The target is a nucleotidyltransferase family protein from a Bacteroidota bacterium.

Target sequence: MGINVDTNILSSRDRMILNKINFAGRFEALSRQHPIRPDLDLLMILDFDLTKEILESFGYKIRYFRSERFFQATEKRDGYEFKFNIALEYGQVELIWAVFRDKKLVRPLSRIWMGLYGLLMNVPREQVPLYPFFGDYDELEAVLRESFSLWEDFKREFLAEYPKPM

Starting nanobody (VHH), numbered sequentially along the chain: QVKLQESGGGLVQPGGSLRLSCASSVPVSDLLVMGWYRQAPGKQRELVAGITFEGDTGYADSVKGRFTISRDDAKNTVFLQMNSLTTEDTAVYYCNALYLPNYRDYLYWGQGTQVTVSS

Predicted starting complex, target first:
Amino acid sequence: MGINVDTNILSSRDRMILNKINFAGRFEALSRQHPIRPDLDLLMILDFDLTKEILESFGYKIRYFRSERFFQATEKRDGYEFKFNIALEYGQVELIWAVFRDKKLVRPLSRIWMGLYGLLMNVPREQVPLYPFFGDYDELEAVLRESFSLWEDFKREFLAEYPKPM
Amino acid sequence: QVKLQESGGGLVQPGGSLRLSCASSVPVSDLLVMGWYRQAPGKQRELVAGITFEGDTGYADSVKGRFTISRDDAKNTVFLQMNSLTTEDTAVYYCNALYLPNYRDYLYWGQGTQVTVSS
């Protein structure tokens, strides 16, 4: 045991969704391509206006939650509400998805990406890829572009597999 | 909870050397990255040197060739060897560490040690 992840079990349907979009491989690639580096300045003050502009350039309505310090993109579709939370502290891009139906969280797909990887791959925390890091805003944009691309693929495959609510 | 304690600061003449130490309450091999920052009076805190859990090192341009960061896992300590010091190196030096105990990162700081380079 030893991993501190949500112990919910992914269904065959949920595994199929994540495998079709290659969630594990794409998260691994983000982590490998954007690693922690010893010359990253962890005290870099985030330019909020530029960051929000970058996020909105992908076509999403972005809200920032000051107390929890994350940006959120939201989409409502087919009776579901999809949320993508992005926290950018210490040069790290922390990635969190959630899906709601009738204000109820759809589990276990709704969680932080490291936790979702751990459930999917059945590995201890030590073998879970770290979140990607960024050293400048061009790198941040590159990380976010793939992250939102993966979110779009997730939403498409989720809606193909989950029934439309009444 | 990570506790970091710096030592080794003091007064030194230009051209001299000092070695700073940063003792960690947890194994330094468990820290994603450790670094040294400094803050001179009236200036912002700036990165000086860093070392990753894999041993990769990095330096600010202003200290390359003069400063060396190293790690001793058995002592749970990171060192900053500072050679060829100038008055421009006068600052409070802070050790920090990024620790990832679960899925949430935490950045920890020491209390700082004063380095003064003067005649």

All structures and effects on binding below are a prediction model's informed guesses, and none was measured.

Incorporating L32V in CDR1 was predicted to boost affinity. Leu32 had rested against the target's Leu130, and valine kept that contact while adding target Ile36. Elsewhere, the binder's Leu47 reached target Asp41, its Asp105 reached target Tyr90, and its Arg104 no longer sat close to the like-charged target Arg69. The shorter side chain may have let the whole nanobody settle more comfortably. This mutant became the running best.

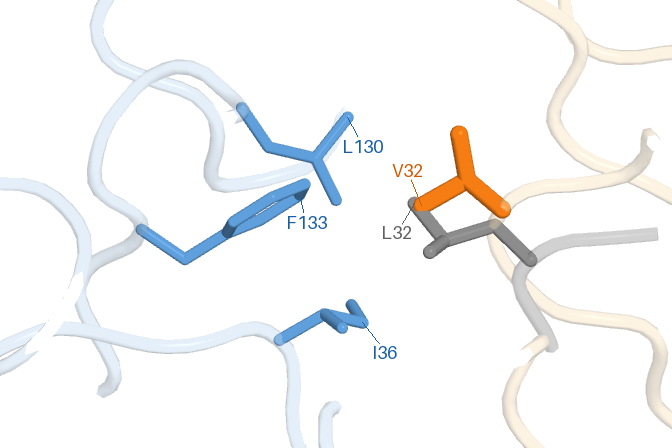
L32V beside target Ile36, Leu130 and Phe133, with the old side chain in gray, the new one in orange and target residues in blue. Here and below, any dashes link polar atoms that lie close in one sampled model; the text counts only contacts that most of the models share.

Here's my read on Y103L in CDR3: probably a large loss in predicted affinity. Tyr103 had lain against target Ile112, Met114, Gly115 and Arg125, and with leucine the model could not place the binder reliably. A broad, flat ring can presumably cover that surface in a way a shorter, branched side chain cannot. Tyrosine stayed.

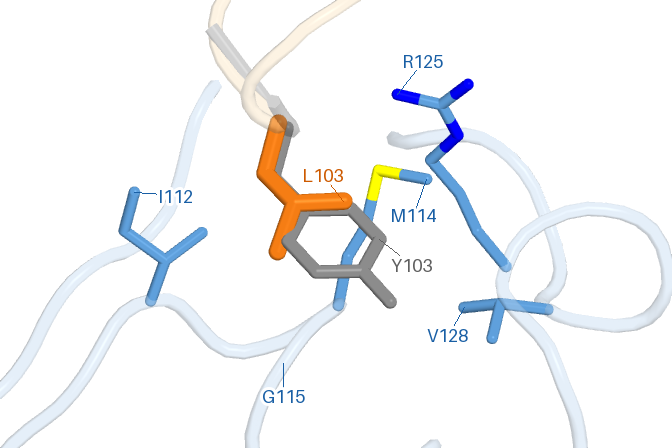
Y103L with target Ile112, Met114, Gly115, Arg125 and Val128.

Of the two, the running best and the G58V mutant, the better predicted binder was the running best, by a wide margin. Gly58 in CDR2 had only grazed target Pro38 and Asp39, yet valine left the complex without a dependable structure. A glycine with so little contact can still matter, perhaps because it leaves room for a target loop to come close.

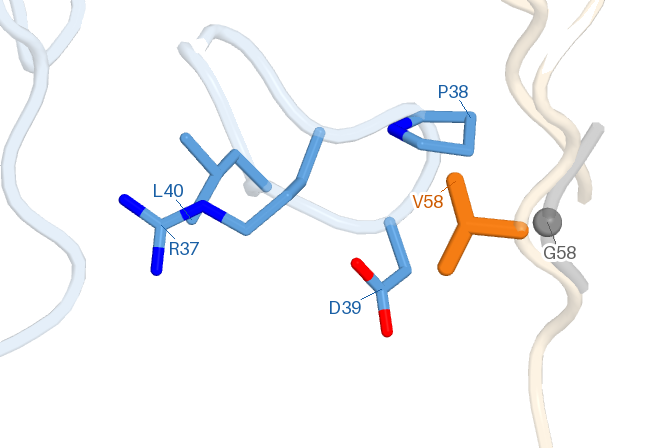
G58V laid onto the earlier design's pose, near target Arg37, Pro38, Asp39 and Leu40.

Incorporating L107D in CDR3 was predicted to reduce affinity sharply. Leu107 had nestled against target Leu42 and Tyr90, and the aspartate mutant had no convincing binding mode. The likely problem was trading a hydrophobic contact for a charge that is costly to strip of water. Leucine was kept.

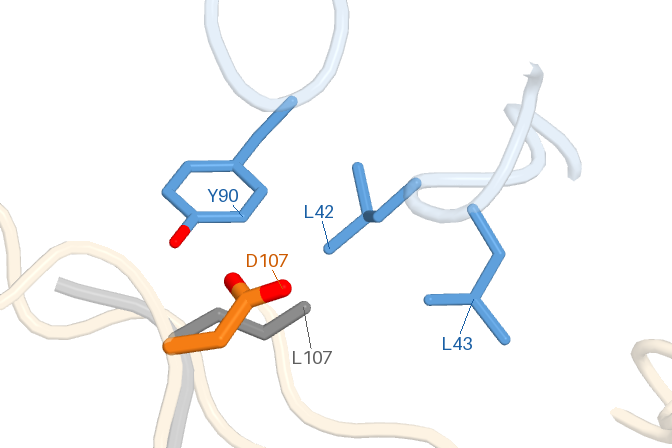
L107D laid onto the earlier design's pose, near target Leu42, Leu43 and Tyr90.

My read on V33A in CDR1 was a probable loss in computed affinity. Alanine still touched target Ile36, as valine had, and the binder's Leu98 picked up target Leu42. The contacts alone did not explain the drop, though a lone methyl group may have filled the space beside Ile36 less well. Valine stayed.

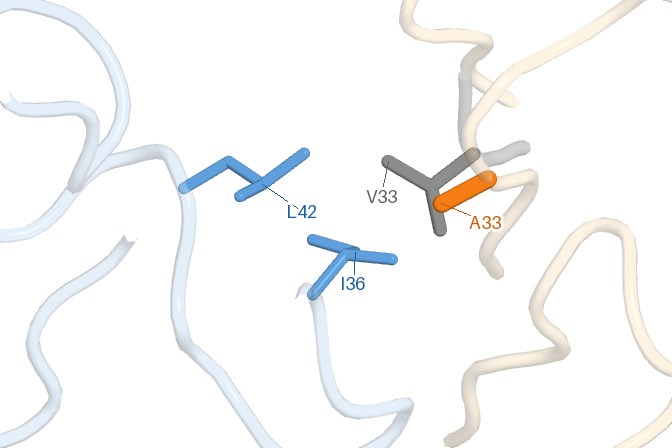
V33A with target Ile36 and Leu42.

Between the running best and the G58R mutant, the model strongly preferred the running best. Where glycine had skimmed target Pro38 and Asp39, arginine gave no trustworthy pose. A positive charge near Asp39 might look attractive on paper, but as with valine, there was probably no room for the side chain.

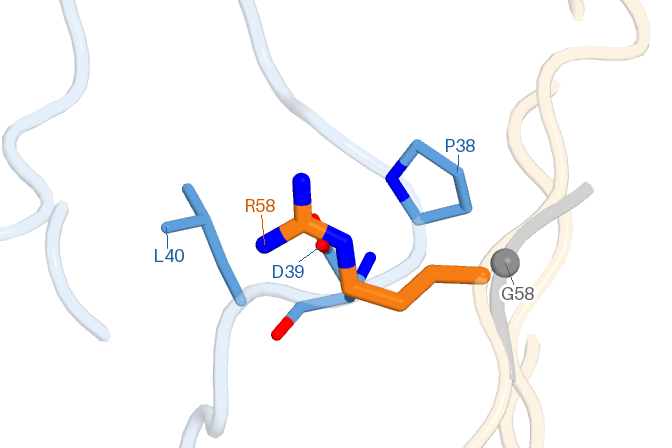
G58R laid onto the earlier design's pose, near target Pro38, Asp39 and Leu40.

Incorporating R104Y in CDR3 was expected to reduce affinity. Arg104 had leaned against target Glu94 and formed a salt bridge with it, whereas tyrosine found no lasting contact with the target. Losing the charge pair with nothing in return was the likely cost, so arginine was retained.

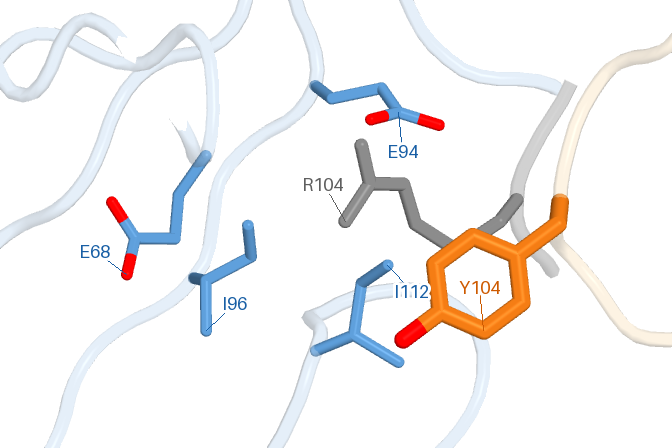
R104Y with target Glu68, Glu94, Ile96 and Ile112.

Here's my read on T52P in CDR2: probably a steep fall in modelled affinity. Thr52 had sat against target Ile36, Arg37 and Pro38, and with proline the binder's placement became uncertain. Proline removes a backbone NH and restricts the chain's geometry, so it may have distorted the part of CDR2 facing this target loop. The running best was unchanged.

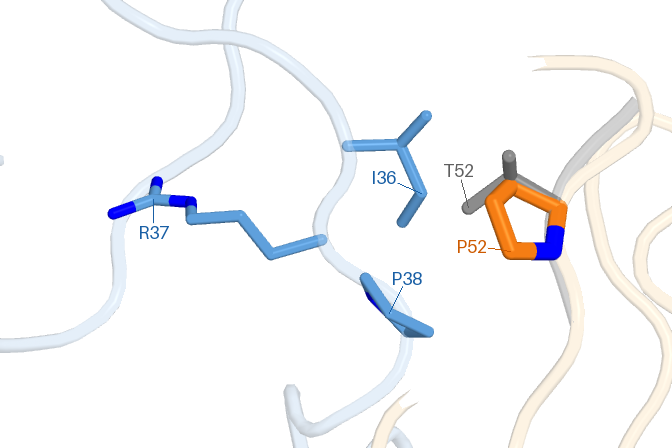
T52P laid onto the earlier design's pose, near target Ile36, Arg37 and Pro38.

Of the running best and the D105N mutant, the better predicted binder was the mutant, by a long way. Asp105 in CDR3 had touched target Tyr90 and hydrogen-bonded to target Gln92, but it also held a negative charge close to target Glu94. Asparagine gave up the Tyr90 contact, kept both the contact and the hydrogen bond with Gln92, and removed the charge. Since the two side chains are nearly the same shape, relief of that repulsion was the most plausible explanation. This became the running best, now carrying L32V and D105N.

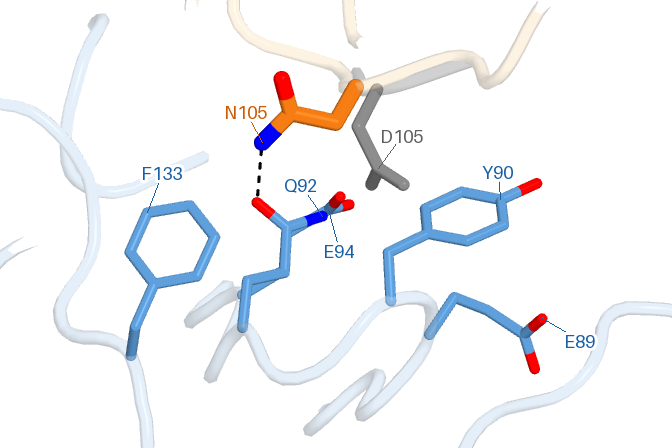
D105N with target Glu89, Tyr90, Gln92, Glu94 and Phe133.

Incorporating V33I left predicted affinity about where it was. Isoleucine kept valine's contact with target Ile36 and extended to target Pro38. Taken with the alanine result, this suggested that valine already supplied enough hydrophobic bulk here. The substitution was not carried forward.

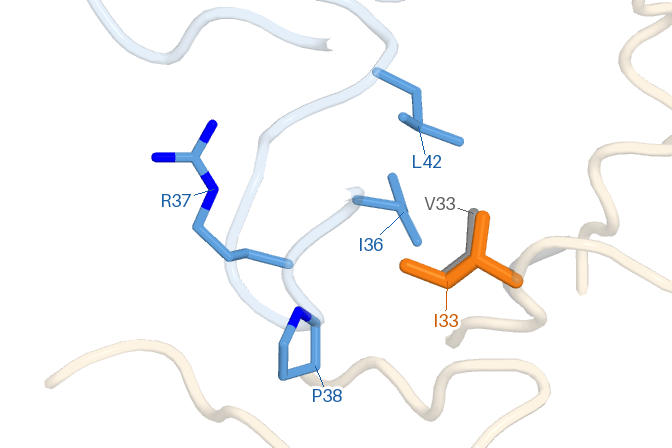
V33I with target Ile36, Arg37, Pro38 and Leu42.

My read on G50L in CDR2 was a probable large drop in computed affinity. Gly50 had just brushed target Pro38, and leucine made fuller contact with it. However, the binder's Val33 lost target Ile36, and its framework Tyr37 lost hydrogen bonds to target Asp41 and the backbone of target Leu42. The added bulk seemed to wedge the target loop away from its other partners. Glycine stayed.

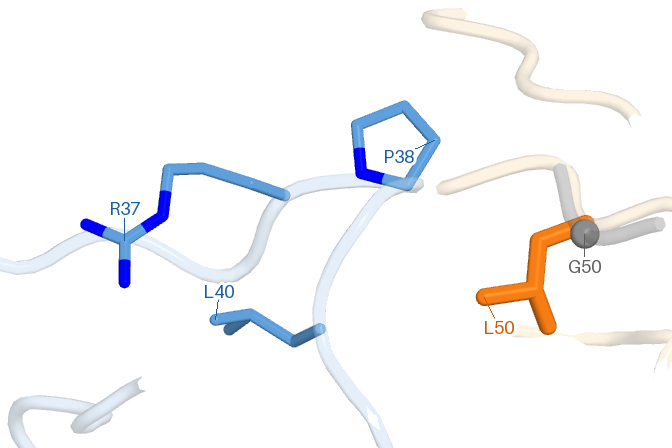
G50L with target Arg37, Pro38 and Leu40.

Between the running best and the G58S mutant, the predictions favored the running best by far. Unlike glycine, serine pressed against target Pro38 and Asp39 and hydrogen-bonded to their backbone. Those contacts looked helpful and did not explain the result. Even a small side chain may have been too much here, or the binder may have relied on glycine's backbone freedom.

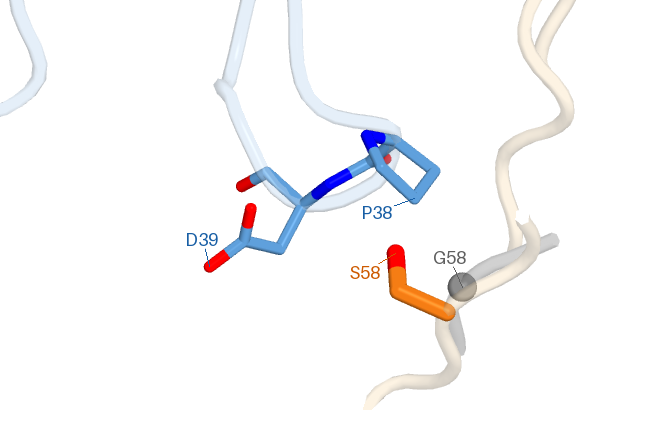
G58S with target Pro38 and Asp39.

Incorporating V32Y was predicted to reduce affinity greatly. Val32 had touched both target Ile36 and target Leu130, while tyrosine kept only Leu130. The binder's Thr52 and Phe53 also lost their contacts with Ile36. With valine ahead of both leucine and tyrosine, this position appeared to need a compact side chain that let Ile36 come close. Valine was kept.

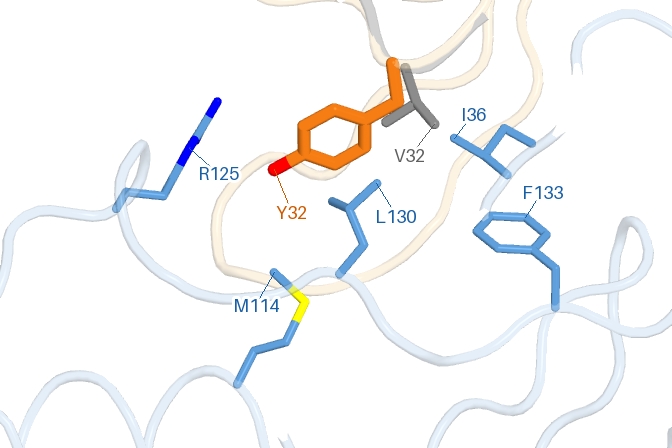
V32Y with target Ile36, Met114, Arg125, Leu130 and Phe133.

Here's my read on G58T: probably a major loss in predicted affinity. Threonine made more contact with target Pro38 and Asp39 than glycine had, but the binder's Leu47 lost Asp39, and its Tyr37 lost the hydrogen bonds to target Asp41 and Leu42. Hydrophobic, charged and small polar replacements had all fared badly, which pointed to a need for glycine itself. It stayed in place.

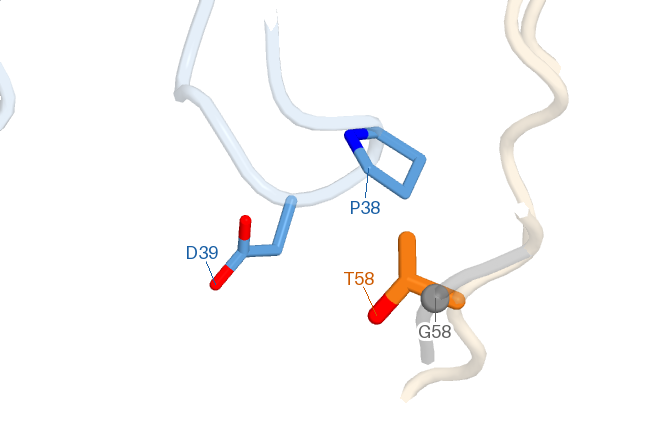
G58T with target Pro38 and Asp39.

Of the two, the running best and the L100Y mutant, neither was clearly the better predicted binder. Leu100 in CDR3 had rested on target Met114. Tyrosine kept that contact, reached target Tyr131 and hydrogen-bonded to target Gln92. The additions brought no evident gain, possibly because burying a hydroxyl costs about as much as its hydrogen bond returns. Leucine was retained.

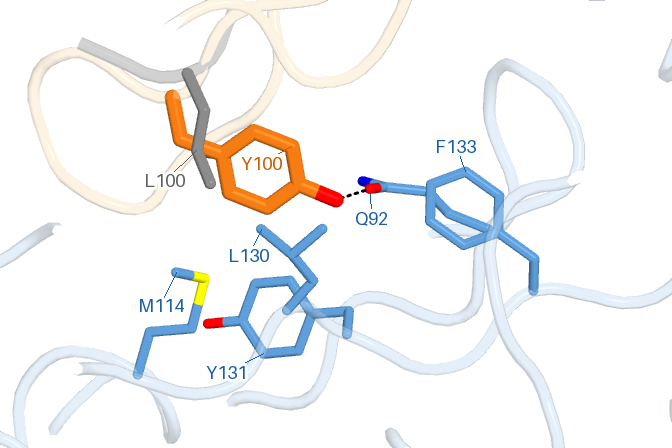
L100Y with target Gln92, Met114, Leu130, Tyr131 and Phe133.

Incorporating T57S in CDR2 made no real difference to modelled affinity. Threonine and serine both made only glancing contact with target Pro38, so the missing methyl group had probably contributed little. The running best kept threonine.

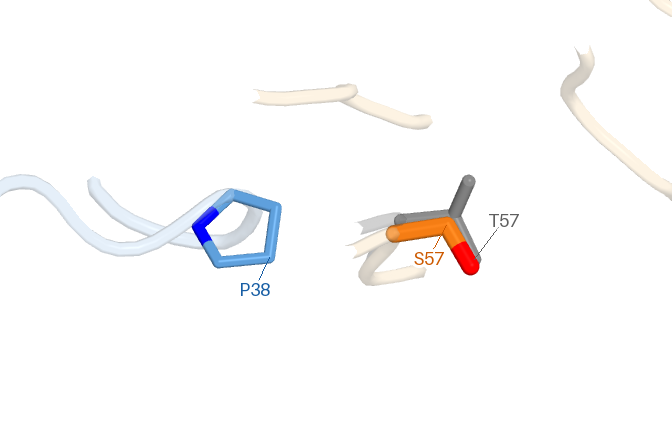
T57S with target Pro38.

My read on P101Y in CDR3 was a probable gain in predicted affinity. Pro101 had been in only marginal contact with target Arg125, and tyrosine made no consistent target contact at all, so the contacts did not account for the improvement. Replacing a rigid proline may have let CDR3 position its other residues better, but that is a guess. The mutant became the running best, adding P101Y to L32V and D105N.

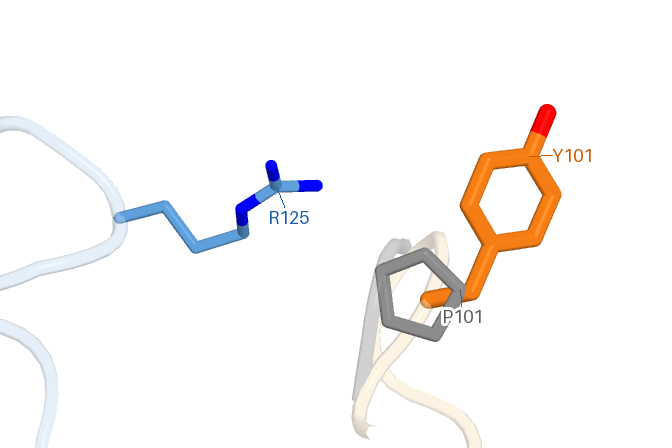
P101Y with target Arg125.

Between the running best and the G50T mutant, the better predicted binder was the running best. Where glycine had scarcely met target Pro38, threonine lay against it and hydrogen-bonded to its backbone, and the binder's Val33 gained target Leu42. But the binder's Tyr37 again lost its hydrogen bonds to target Asp41 and Leu42, and its Arg45 lost target Leu43. The penalty was milder than with leucine, consistent with a smaller side chain crowding the loop less. Glycine was kept.

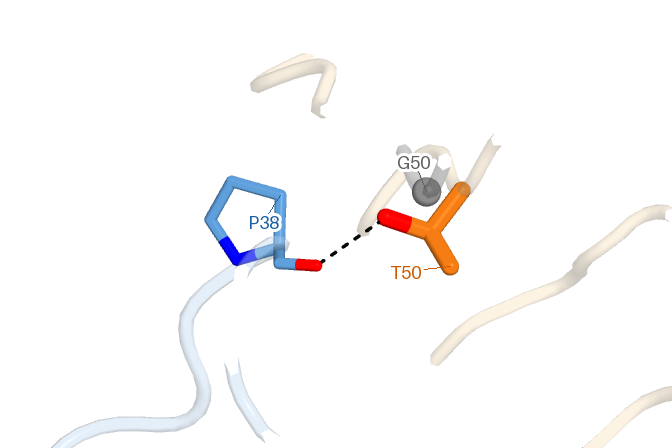
G50T with target Pro38.

The best design overall carried L32V, P101Y and D105N. It was predicted to bind far better than the starting nanobody, with a confidently modelled interface.

Its sequence: QVKLQESGGGLVQPGGSLRLSCASSVPVSDLVVMGWYRQAPGKQRELVAGITFEGDTGYADSVKGRFTISRDDAKNTVFLQMNSLTTEDTAVYYCNALYLYNYRNYLYWGQGTQVTVSS

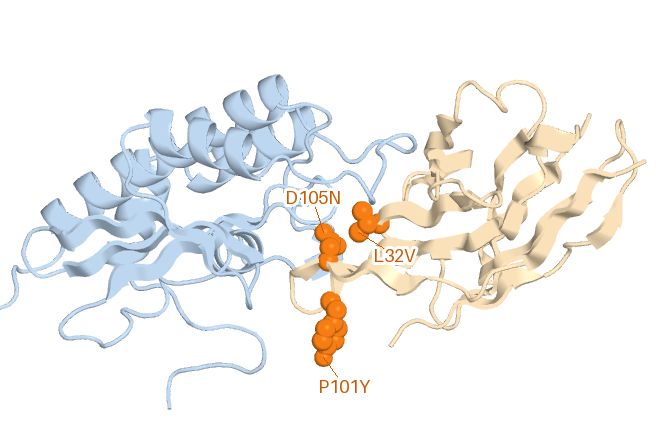
The whole final complex, with the target in pale blue, the binder in pale orange and side chains that differ from the start as orange spheres.

For this target, the predictions favored a binder that closely cradles the loop from target Ile36 to Leu43. Compact hydrophobic side chains suited the area around Ile36: valine at binder position 32, and valine or isoleucine at 33, with the binder's Thr52 and Phe53 alongside. Glycine was preferred at binder positions 50 and 58, next to target Pro38. From the framework, Tyr37 hydrogen-bonded to target Asp41 and the Leu42 backbone, Leu47 met Asp39 and Asp41, and Arg45 and Trp109 covered Leu43, although none of these framework positions was varied.

In CDR3, the predictions favored an aromatic ring at 103 against target Ile112, Met114, Gly115 and Arg125, and a hydrophobic residue at 107 against target Tyr90, which the binder's Leu98 also touched. Near target Glu94, they favored a positive charge at 104 and a neutral hydrogen-bonding partner for target Gln92 at 105. Tyrosine did better than proline at 101 for unclear reasons, while binder positions 57 and 100 tolerated the substitutions tried.

The things to avoid, according to the model, were negative charge at binder positions 105 and 107, bulk at 32, too small a side chain at 33, proline at 52 and added side chains at 50 or 58. New contacts were a poor guide on their own, particularly when they came at the expense of the binder's Tyr37 hydrogen bonds.